Interviewer: The target is a DUF6547 family protein from Clostridium.

Target sequence: MEKGLLYYKEFIDKLVDMSKSCTDANNIKNGSYPKVAVYQNMNAILEKLSQEERQVLSDSIQSCYSSAVFDVLSYLEWLSCCRNMQISIDGEILSSSTFEGFSDDFIGRSNDWEWPK

Starting minibinder sequence: MREEIVERFADEFTEPMTVQKVANRLLRMGLIDEEVKRDILEYAGPEGGGKEVTFEDFLKLLDEVEERREAREAA

In silico complex, binder last:
């Protein structure tokens, strides 16, 4: 496998993993943030919600978190295309033209899209 | 360019897609080149490429891009 292609796939797949590690979504789903003053109001709100309501809110926060990653990647793709920005790992350039583009490959992989052969 | 895109791509556009996704697919299908893709994304701006559009709205965007390209070549 070409080193540049391997680095590209790892770049996207790592971002997918990072995007799914939203601490706020997990805290909301589980019903509490740490028991310290800064979270007092949020914990009070969460105590009033059913588990079903917490799950809905958690999913919304997770979606928001993943959307932030998407937006950053979309901007990087614009810079790559319109301002000749280059991203490289160990001398290998990551091309936004490799598959669907940085942000759309991220969404695809987040939803179990298979890398083309 | 517009007519070929309507003929060959309309069926691919079954739901809203981001401007960037449409441009990348058109590029892969050979319906646009890299310069046209750049002009599309330049017109959409750094925040516009990640926004979903309908096929009709994309064609309006493409018409504007074509006008800008023609004006540039005439100058």
């Amino acid at each position: 496998m070409e080193k540049g292609l391997l680095y590209y796939k790892e770049f996207i797949d790592k971002l997918v993993d990072m995007s799914k590690s939203c601490t706020d979504a997990n805290n909301i789903k589980n019903g509490s943030y740490p028991k310290v003053a800064v979270y007092q109001n949020m914990n009070a709100i969460l105590e009033k919600l059913s588990q079903e309501e917490r799950q809905v809110l958690s999913d919304s926060i997770q979606s928001c978190y993943s959307s932030a990653v998407f937006d950053v990647l979309s901007y990087l793709e614009w810079l790559s295309c319109c301002r000749n920005m280059q991203i490289s790992i160990d001398g290998e350039i990551l091309s936004s033209s490799t598959f669907e583009g940085f942000s759309d490959d991220f969404i695809g992989r987040s939803n179990d899209w298979e890398w083309p052969k | 360019m517009r007519e070929e895109i309507v003929e060959r791509f309309a069926d691919e556009f079954t739901e809203p897609m981001t401007v960037q996704k449409v441009a990348n697919r058109l590029l892969r299908m050979g319906l646009i080149d890299e310069e046209v893709k750049r002009d599309i994304l330049e017109y959409a701006g750094p925040e516009g490429g990640g926004k979903e559009v309908t096929f009709e709205d994309f064609l309006k965007l493409l018409d504007e891009v074509e006008e800008r390209r023609e004006a540039r070549e005439a100058a």

Designer: All structures and binding effects here are computed estimates, and none has been tested by experiment.

Interviewer: The starting design is our template, the best so far. How does a mutant with Lys37 to Phe and Arg38 to Leu compare?

Designer: It comes out far behind in the prediction. In the template, both residues sit in the binder's third helix and lie against the target's Cys81, with Arg38 also reaching Cys82. Hydrophobic side chains might seem a good match for cysteines, but the mutant has no reliable placement on the target. The long, flexible originals may fit better, though either mutation could be responsible.

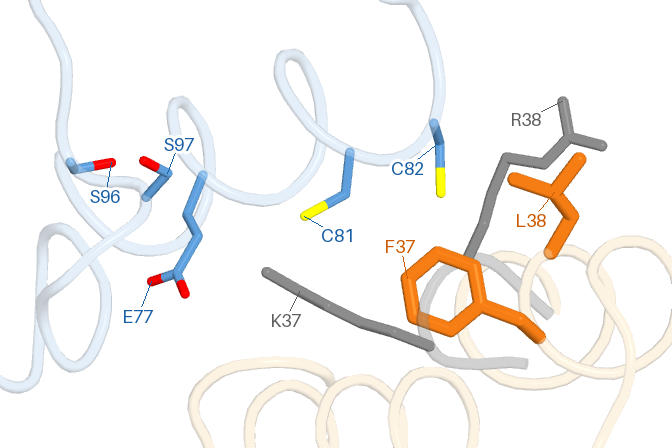
Arg38 to Leu and Lys37 to Phe near the target's Cys81 and Cys82, with old side chains in gray, new ones in orange and target residues in blue. Here and below, any dashes link polar atoms that lie close in one sampled model; the text goes by what most predictions agree on, which may be fewer bonds.

Interviewer: What about Thr18 to Asn with Lys21 to Arg?

Designer: The prediction is essentially unchanged, so the template stays. Thr18, in a binder loop, hydrogen bonds to the target's Asp104, whereas Asn only grazes that residue and Phe70. In the second helix, Arg21 rests against Asp104 as Lys did. That hydrogen bond looks dispensable, at least in this pairing.

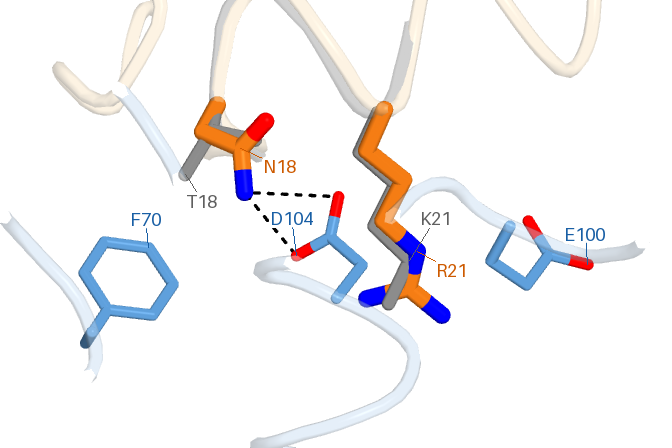
Lys21 to Arg and Thr18 to Asn, with the target's Phe70, Glu100 and Asp104.

Interviewer: Suppose the third helix takes Glu34 to Asp, Leu41 to Asp and Glu42 to Lys.

Designer: That brings a large predicted loss, with no dependable bound arrangement. Glu34 only skims the target's Ser97, but Leu41 lies against its Cys81 and makes a backbone hydrogen bond to its Trp78, and Glu42 forms a salt bridge with its Arg83. Asp41 would put a charge on a largely nonpolar patch, and Lys42 would face a like charge. Both are plausible causes.

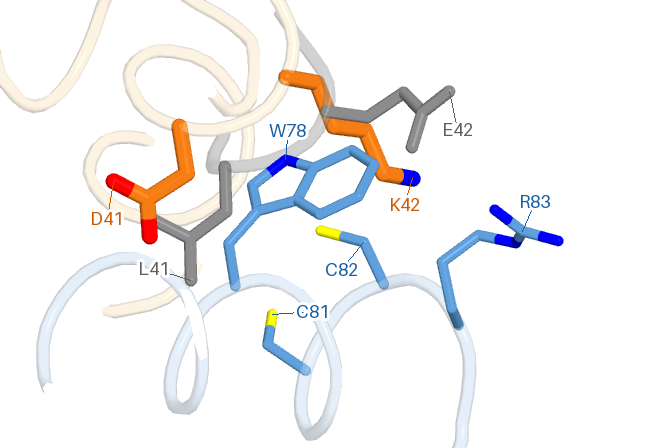
Leu41 to Asp and Glu42 to Lys beside the target's Trp78, Cys81, Cys82 and Arg83.

Interviewer: And Arg38 to Pro together with Glu42 to Arg?

Designer: This mutant falls behind in the prediction, and its position on the target is uncertain. Pro could distort the third helix while giving up Arg38's contact with the target's Cys81 and Cys82. Arg42 replaces the acidic partner of the target's Arg83 with a positive charge. Their effects can't be separated here.

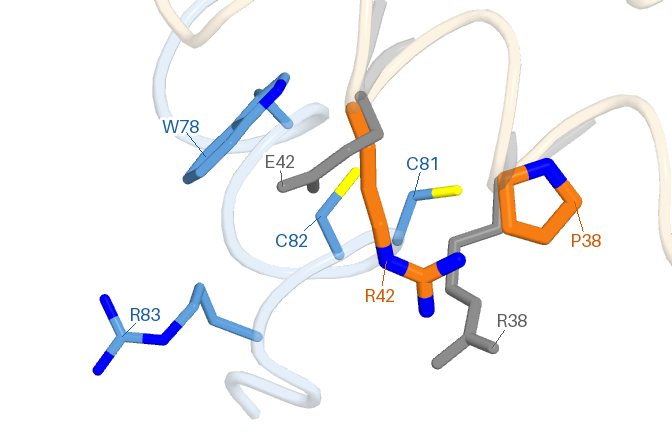
Arg38 to Pro and Glu42 to Arg, shown with the target's Cys81, Cys82 and Arg83.

Interviewer: In the loop after that helix, what happens with Gly45 to Tyr and Pro46 to Lys?

Designer: The predicted loss is large. In the template, Gly45 brushes the target's Trp78, and Pro46 nestles against its Tyr75 and Trp78. The mutant yields no trustworthy complex to inspect. Gly permits unusual backbone turns and Pro restricts them, so replacing both may reshape the loop as well as remove a ring that suits aromatic neighbors.

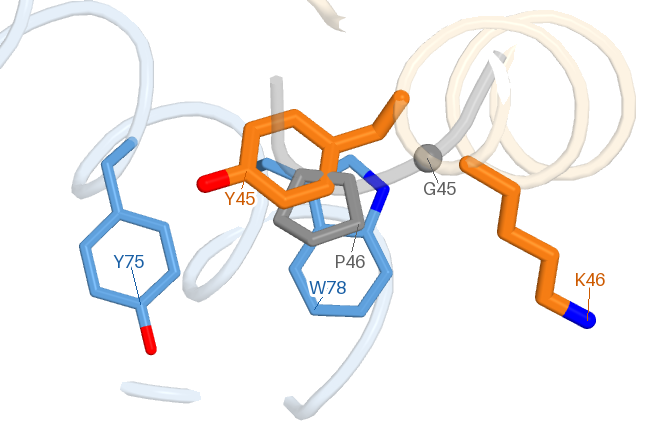
Gly45 to Tyr and Pro46 to Lys near the target's Tyr75 and Trp78, with the mutant laid onto the template's pose.

Interviewer: How about Leu41 to Met with Pro46 to Arg?

Designer: It comes out behind in the prediction, again without a convincing placement. Met keeps a hydrophobic side chain where Leu meets the target's Cys81, while Arg puts a long, charged one where Pro meets its Tyr75 and Trp78. I suspect the more drastic change at 46, but this pair doesn't isolate it.

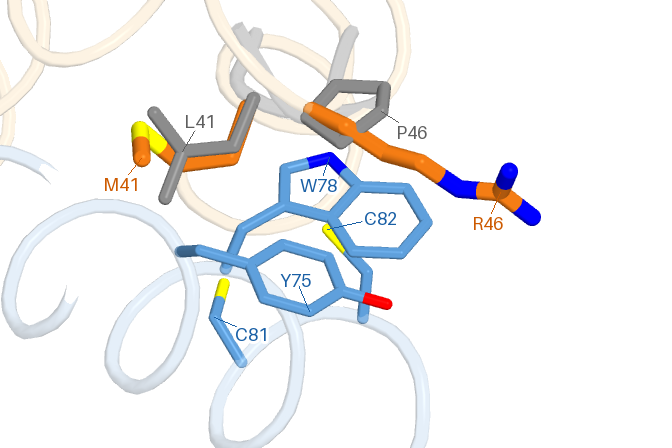
Leu41 to Met and Pro46 to Arg, with the target's Tyr75, Trp78, Cys81 and Cys82.

Interviewer: What does Leu41 to Tyr do alone?

Designer: It gives a predicted gain and becomes the template. Tyr keeps Leu's backbone hydrogen bond to the target's Trp78 and its contact with Cys81. It also spreads across the target's Glu77, Trp78 and Cys82, and hydrogen bonds to Glu77. The site appears to suit a broad ring with a polar tip, which can cover nonpolar surface and engage the acid beside it.

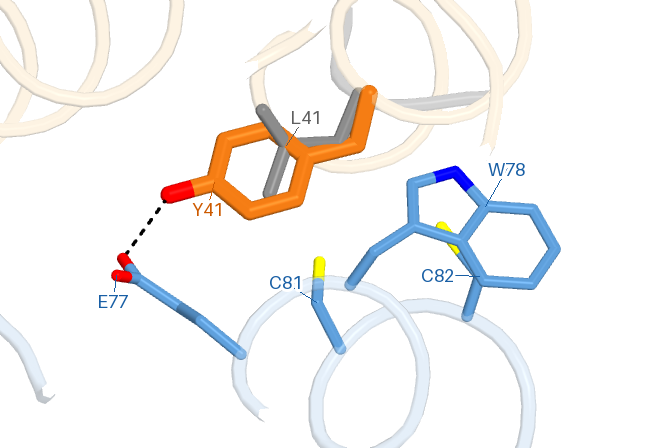
Leu41 to Tyr among the target's Glu77, Trp78, Cys81 and Cys82.

Interviewer: With Tyr41 in place, what comes of Ala10 to Gly, Arg28 to Lys and Gly49 to Ala?

Designer: The mutant comes out ahead in the prediction, and all three mutations carry forward. Position 10, in the first helix, has no lasting target contact either way. Lys28, in the second, preserves Arg's salt bridge to the target's Glu100. Loop residue 49 trades a faint touch on the target's Ser74 for one on Trp78. Elsewhere, the binder's Arg38 gains contact with the target's Cys82, its Gln20 loses contact with Glu77, and its Gly50 loses a backbone hydrogen bond to Ser74. These shifts don't clearly explain the gain.

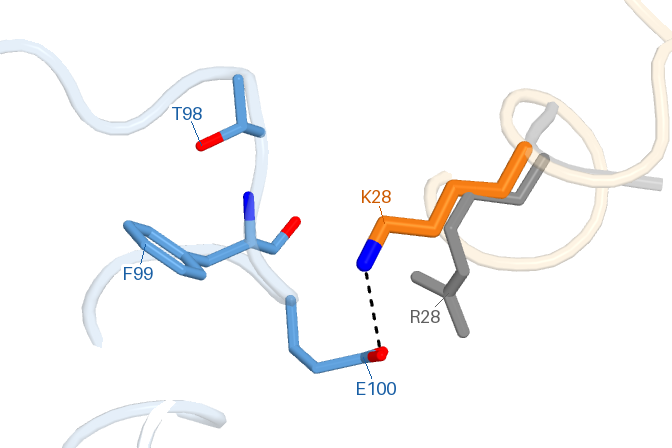
Arg28 to Lys beside the target's Thr98, Phe99 and Glu100.

Interviewer: Back in the third helix, what about Arg38 to Phe and Glu42 to Gln?

Designer: That pair is a predicted loss. Phe38 still lies against the target's Cys81 and Cys82, and Gln42 still meets Cys82, but the salt bridge to the target's Arg83 disappears. The binder's Lys37 also leaves Cys81, while its Gln20 regains contact with Glu77. Every mutant so far that removes the acid at 42 falls behind, which suggests the charge matters, although each has other mutations too.

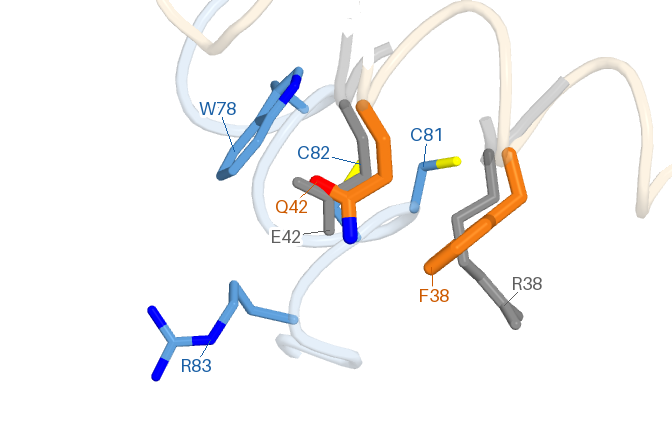
Arg38 to Phe and Glu42 to Gln, with the target's Cys81, Cys82 and Arg83.

Interviewer: How does the combination of Lys28 to Pro, Tyr41 to Arg and Ala49 to Val fare?

Designer: It lands far behind in the prediction, with no clear way of sitting on the target. Pro28 cannot make the salt bridge to the target's Glu100 and may disturb the second helix. Arg41 gives up the ring that covers the target's Trp78 and both cysteines, and Val49 adds bulk close to Trp78. Any of these could contribute.

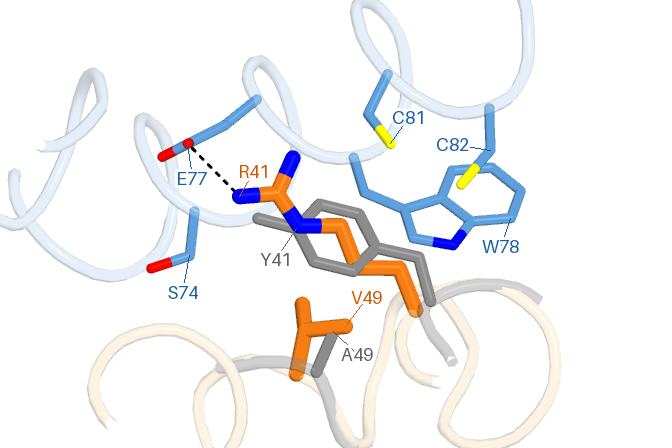
Tyr41 to Arg and Ala49 to Val near the target's Ser74, Glu77, Trp78, Cys81 and Cys82.

Interviewer: And Arg25 to Lys with Gly50 to Asn?

Designer: Here there is a predicted gain, and this mutant is the new template. Loop residue Gly50 only skirts the target's Phe70 and Ser74, whereas Asn rests against Ser74 and hydrogen bonds to both it and Asp71. Meanwhile, Lys25 in the second helix drops Arg's salt bridge to the target's Glu100, and the binder's Thr18 loses contact with Phe70. The new amide, well matched to an acid and a hydroxyl, is the likelier source of the gain, though it isn't tried alone.

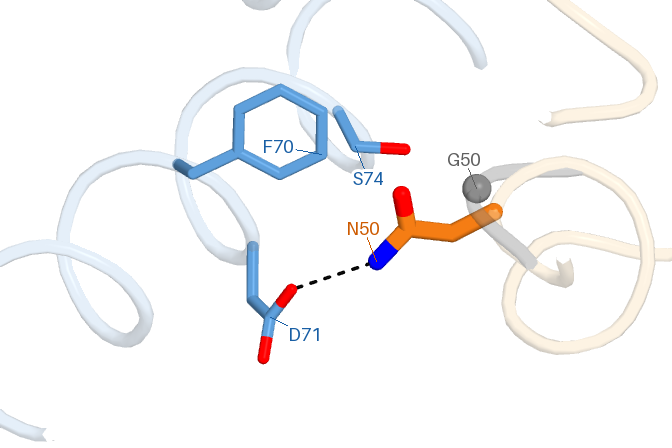
Gly50 to Asn with the target's Phe70, Asp71 and Ser74.

Interviewer: What about Asp11 to Pro in the first helix?

Designer: The prediction stays about level, and the template is kept. Neither residue makes sustained contact with the target. Pro can disrupt a helix, but any such effect doesn't show in this outcome.

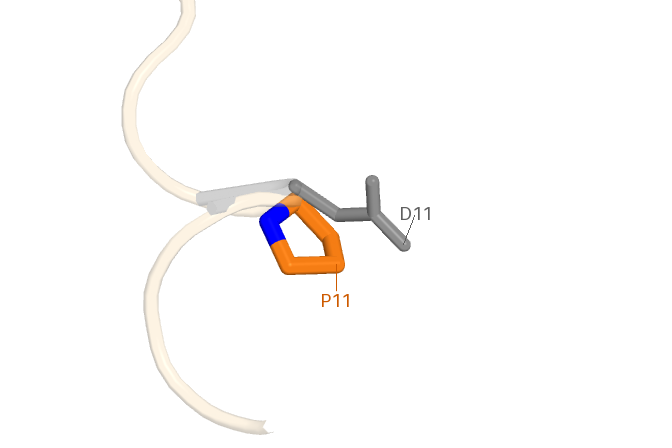
Asp11 to Pro, with no target residue close enough to draw.

Interviewer: And Pro46 to Asp by itself?

Designer: It comes out behind in the prediction. Asp still touches the target's Tyr75 and Trp78, so the contact partners alone don't explain the loss. A carboxylate is probably a poorer neighbor for those rings, and the loop may miss Pro's rigidity. That would also fit the earlier mutants carrying Lys or Arg here.

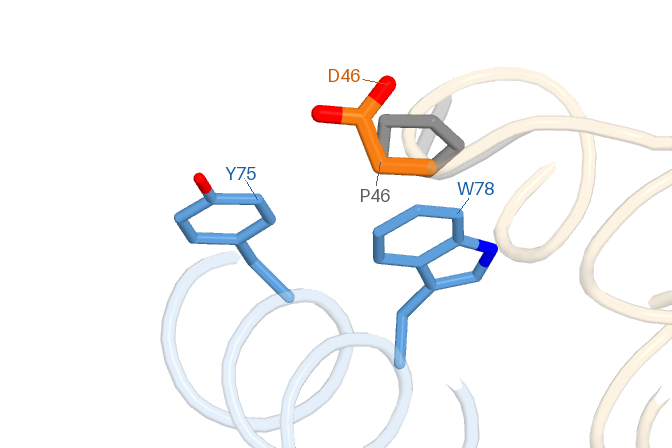
Pro46 to Asp against the target's Tyr75 and Trp78.

Interviewer: What follows from Glu35 to Asp, Asp57 to Glu and Glu70 to Arg in the binder?

Designer: There is no real predicted change, so none is retained. Position 35 is in the third helix and the others are in the fourth. None engages the target consistently before or after, which may be why even a charge reversal is tolerated.

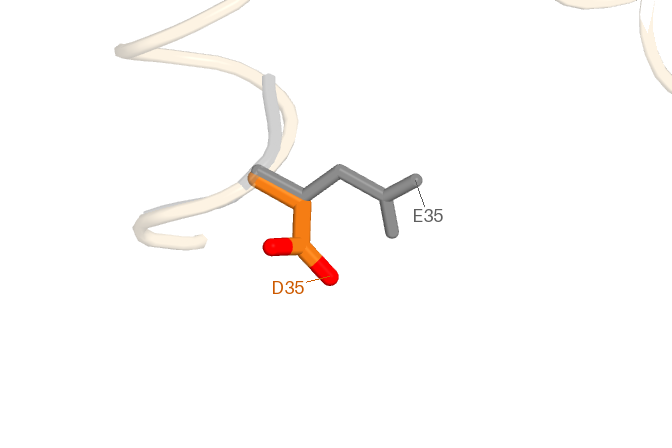
Glu35 to Asp, with no target residue near enough to show.

Interviewer: How does Gln20 to Phe turn out?

Designer: It causes a large predicted loss. From the second helix, Gln20 sits against the target's Ser74 and hydrogen bonds to both its side chain and backbone. Phe can make neither bond and leans on the target's Trp78 instead. The binder's Lys21 also loses contact with the target's Asp104, its Asn24 loses a hydrogen bond to Glu77, and its Tyr41 leaves Cys82. The amide seems to anchor a wider network.

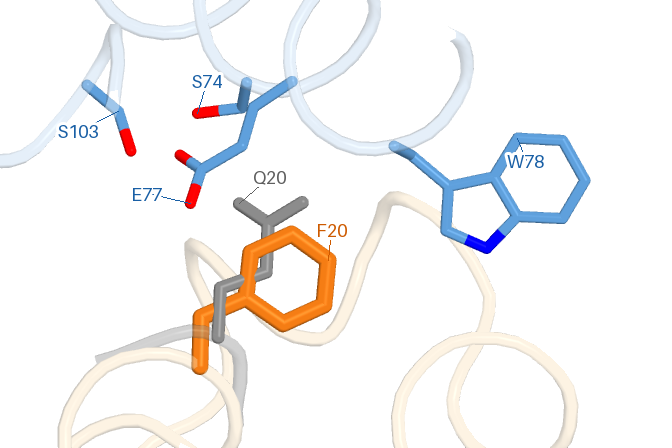
Gln20 to Phe among the target's Ser74, Glu77, Trp78 and Ser103.

Interviewer: What about Glu34 to Gln with Lys60 to Glu?

Designer: The two designs are roughly tied in the prediction, and the template stands. These positions, in the third and fourth helices, have no persistent target contact in either design, so their charges appear to matter little.

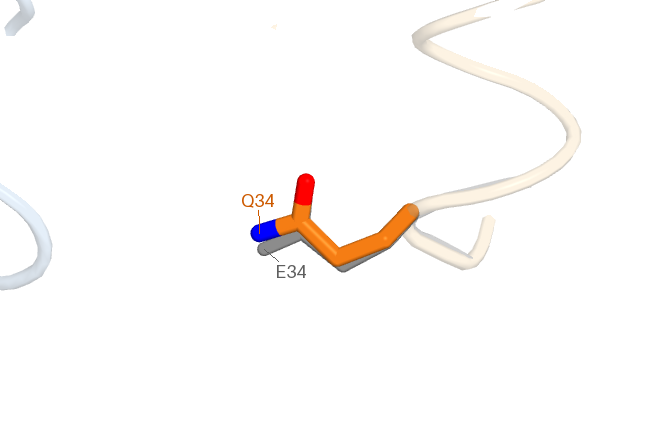
Glu34 to Gln, with no target residue within drawing range.

Interviewer: Which design is best overall?

Designer: The template carrying Ala10 to Gly, Arg25 to Lys, Arg28 to Lys, Leu41 to Tyr, Gly49 to Ala and Gly50 to Asn. It comes out far ahead of the start in the prediction, with a confidently modeled interface.

Its sequence is: MREEIVERFGDEFTEPMTVQKVANKLLKMGLIDEEVKRDIYEYAGPEGANKEVTFEDFLKLLDEVEERREAREAA

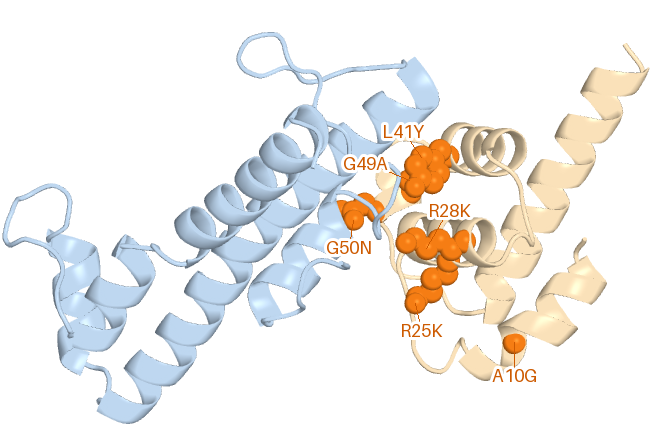
The whole final complex, with the target in pale blue, the binder in pale orange and side chains that differ from the start as orange spheres.

Interviewer: What does this target want from a binder?

Designer: The predictions favor an aromatic ring with a polar tip at binder position 41, where Tyr covers the target's Trp78, Cys81 and Cys82 and bonds to Glu77. They favor Pro46 against the target's Tyr75 and Trp78, and amides around its Ser74: Gln20 most clearly, and probably Asn50, which also reaches Asp71.

Around that core, the favored design pairs its Glu42 with the target's Arg83 and its Lys28 with Glu100. Its Asn24 bonds to Glu77 and the backbone of Glu100, its Lys21 rests against Asp104, and its long Lys37 and Arg38 side chains flank Cys81.

The predictions argue most directly against Phe at 20 and Asp at 46. From combined mutations, they also caution against charged residues at 41, positive ones at 46, losing the acid at 42, hydrophobic replacements at 37 and 38, and Pro in the contacting helices.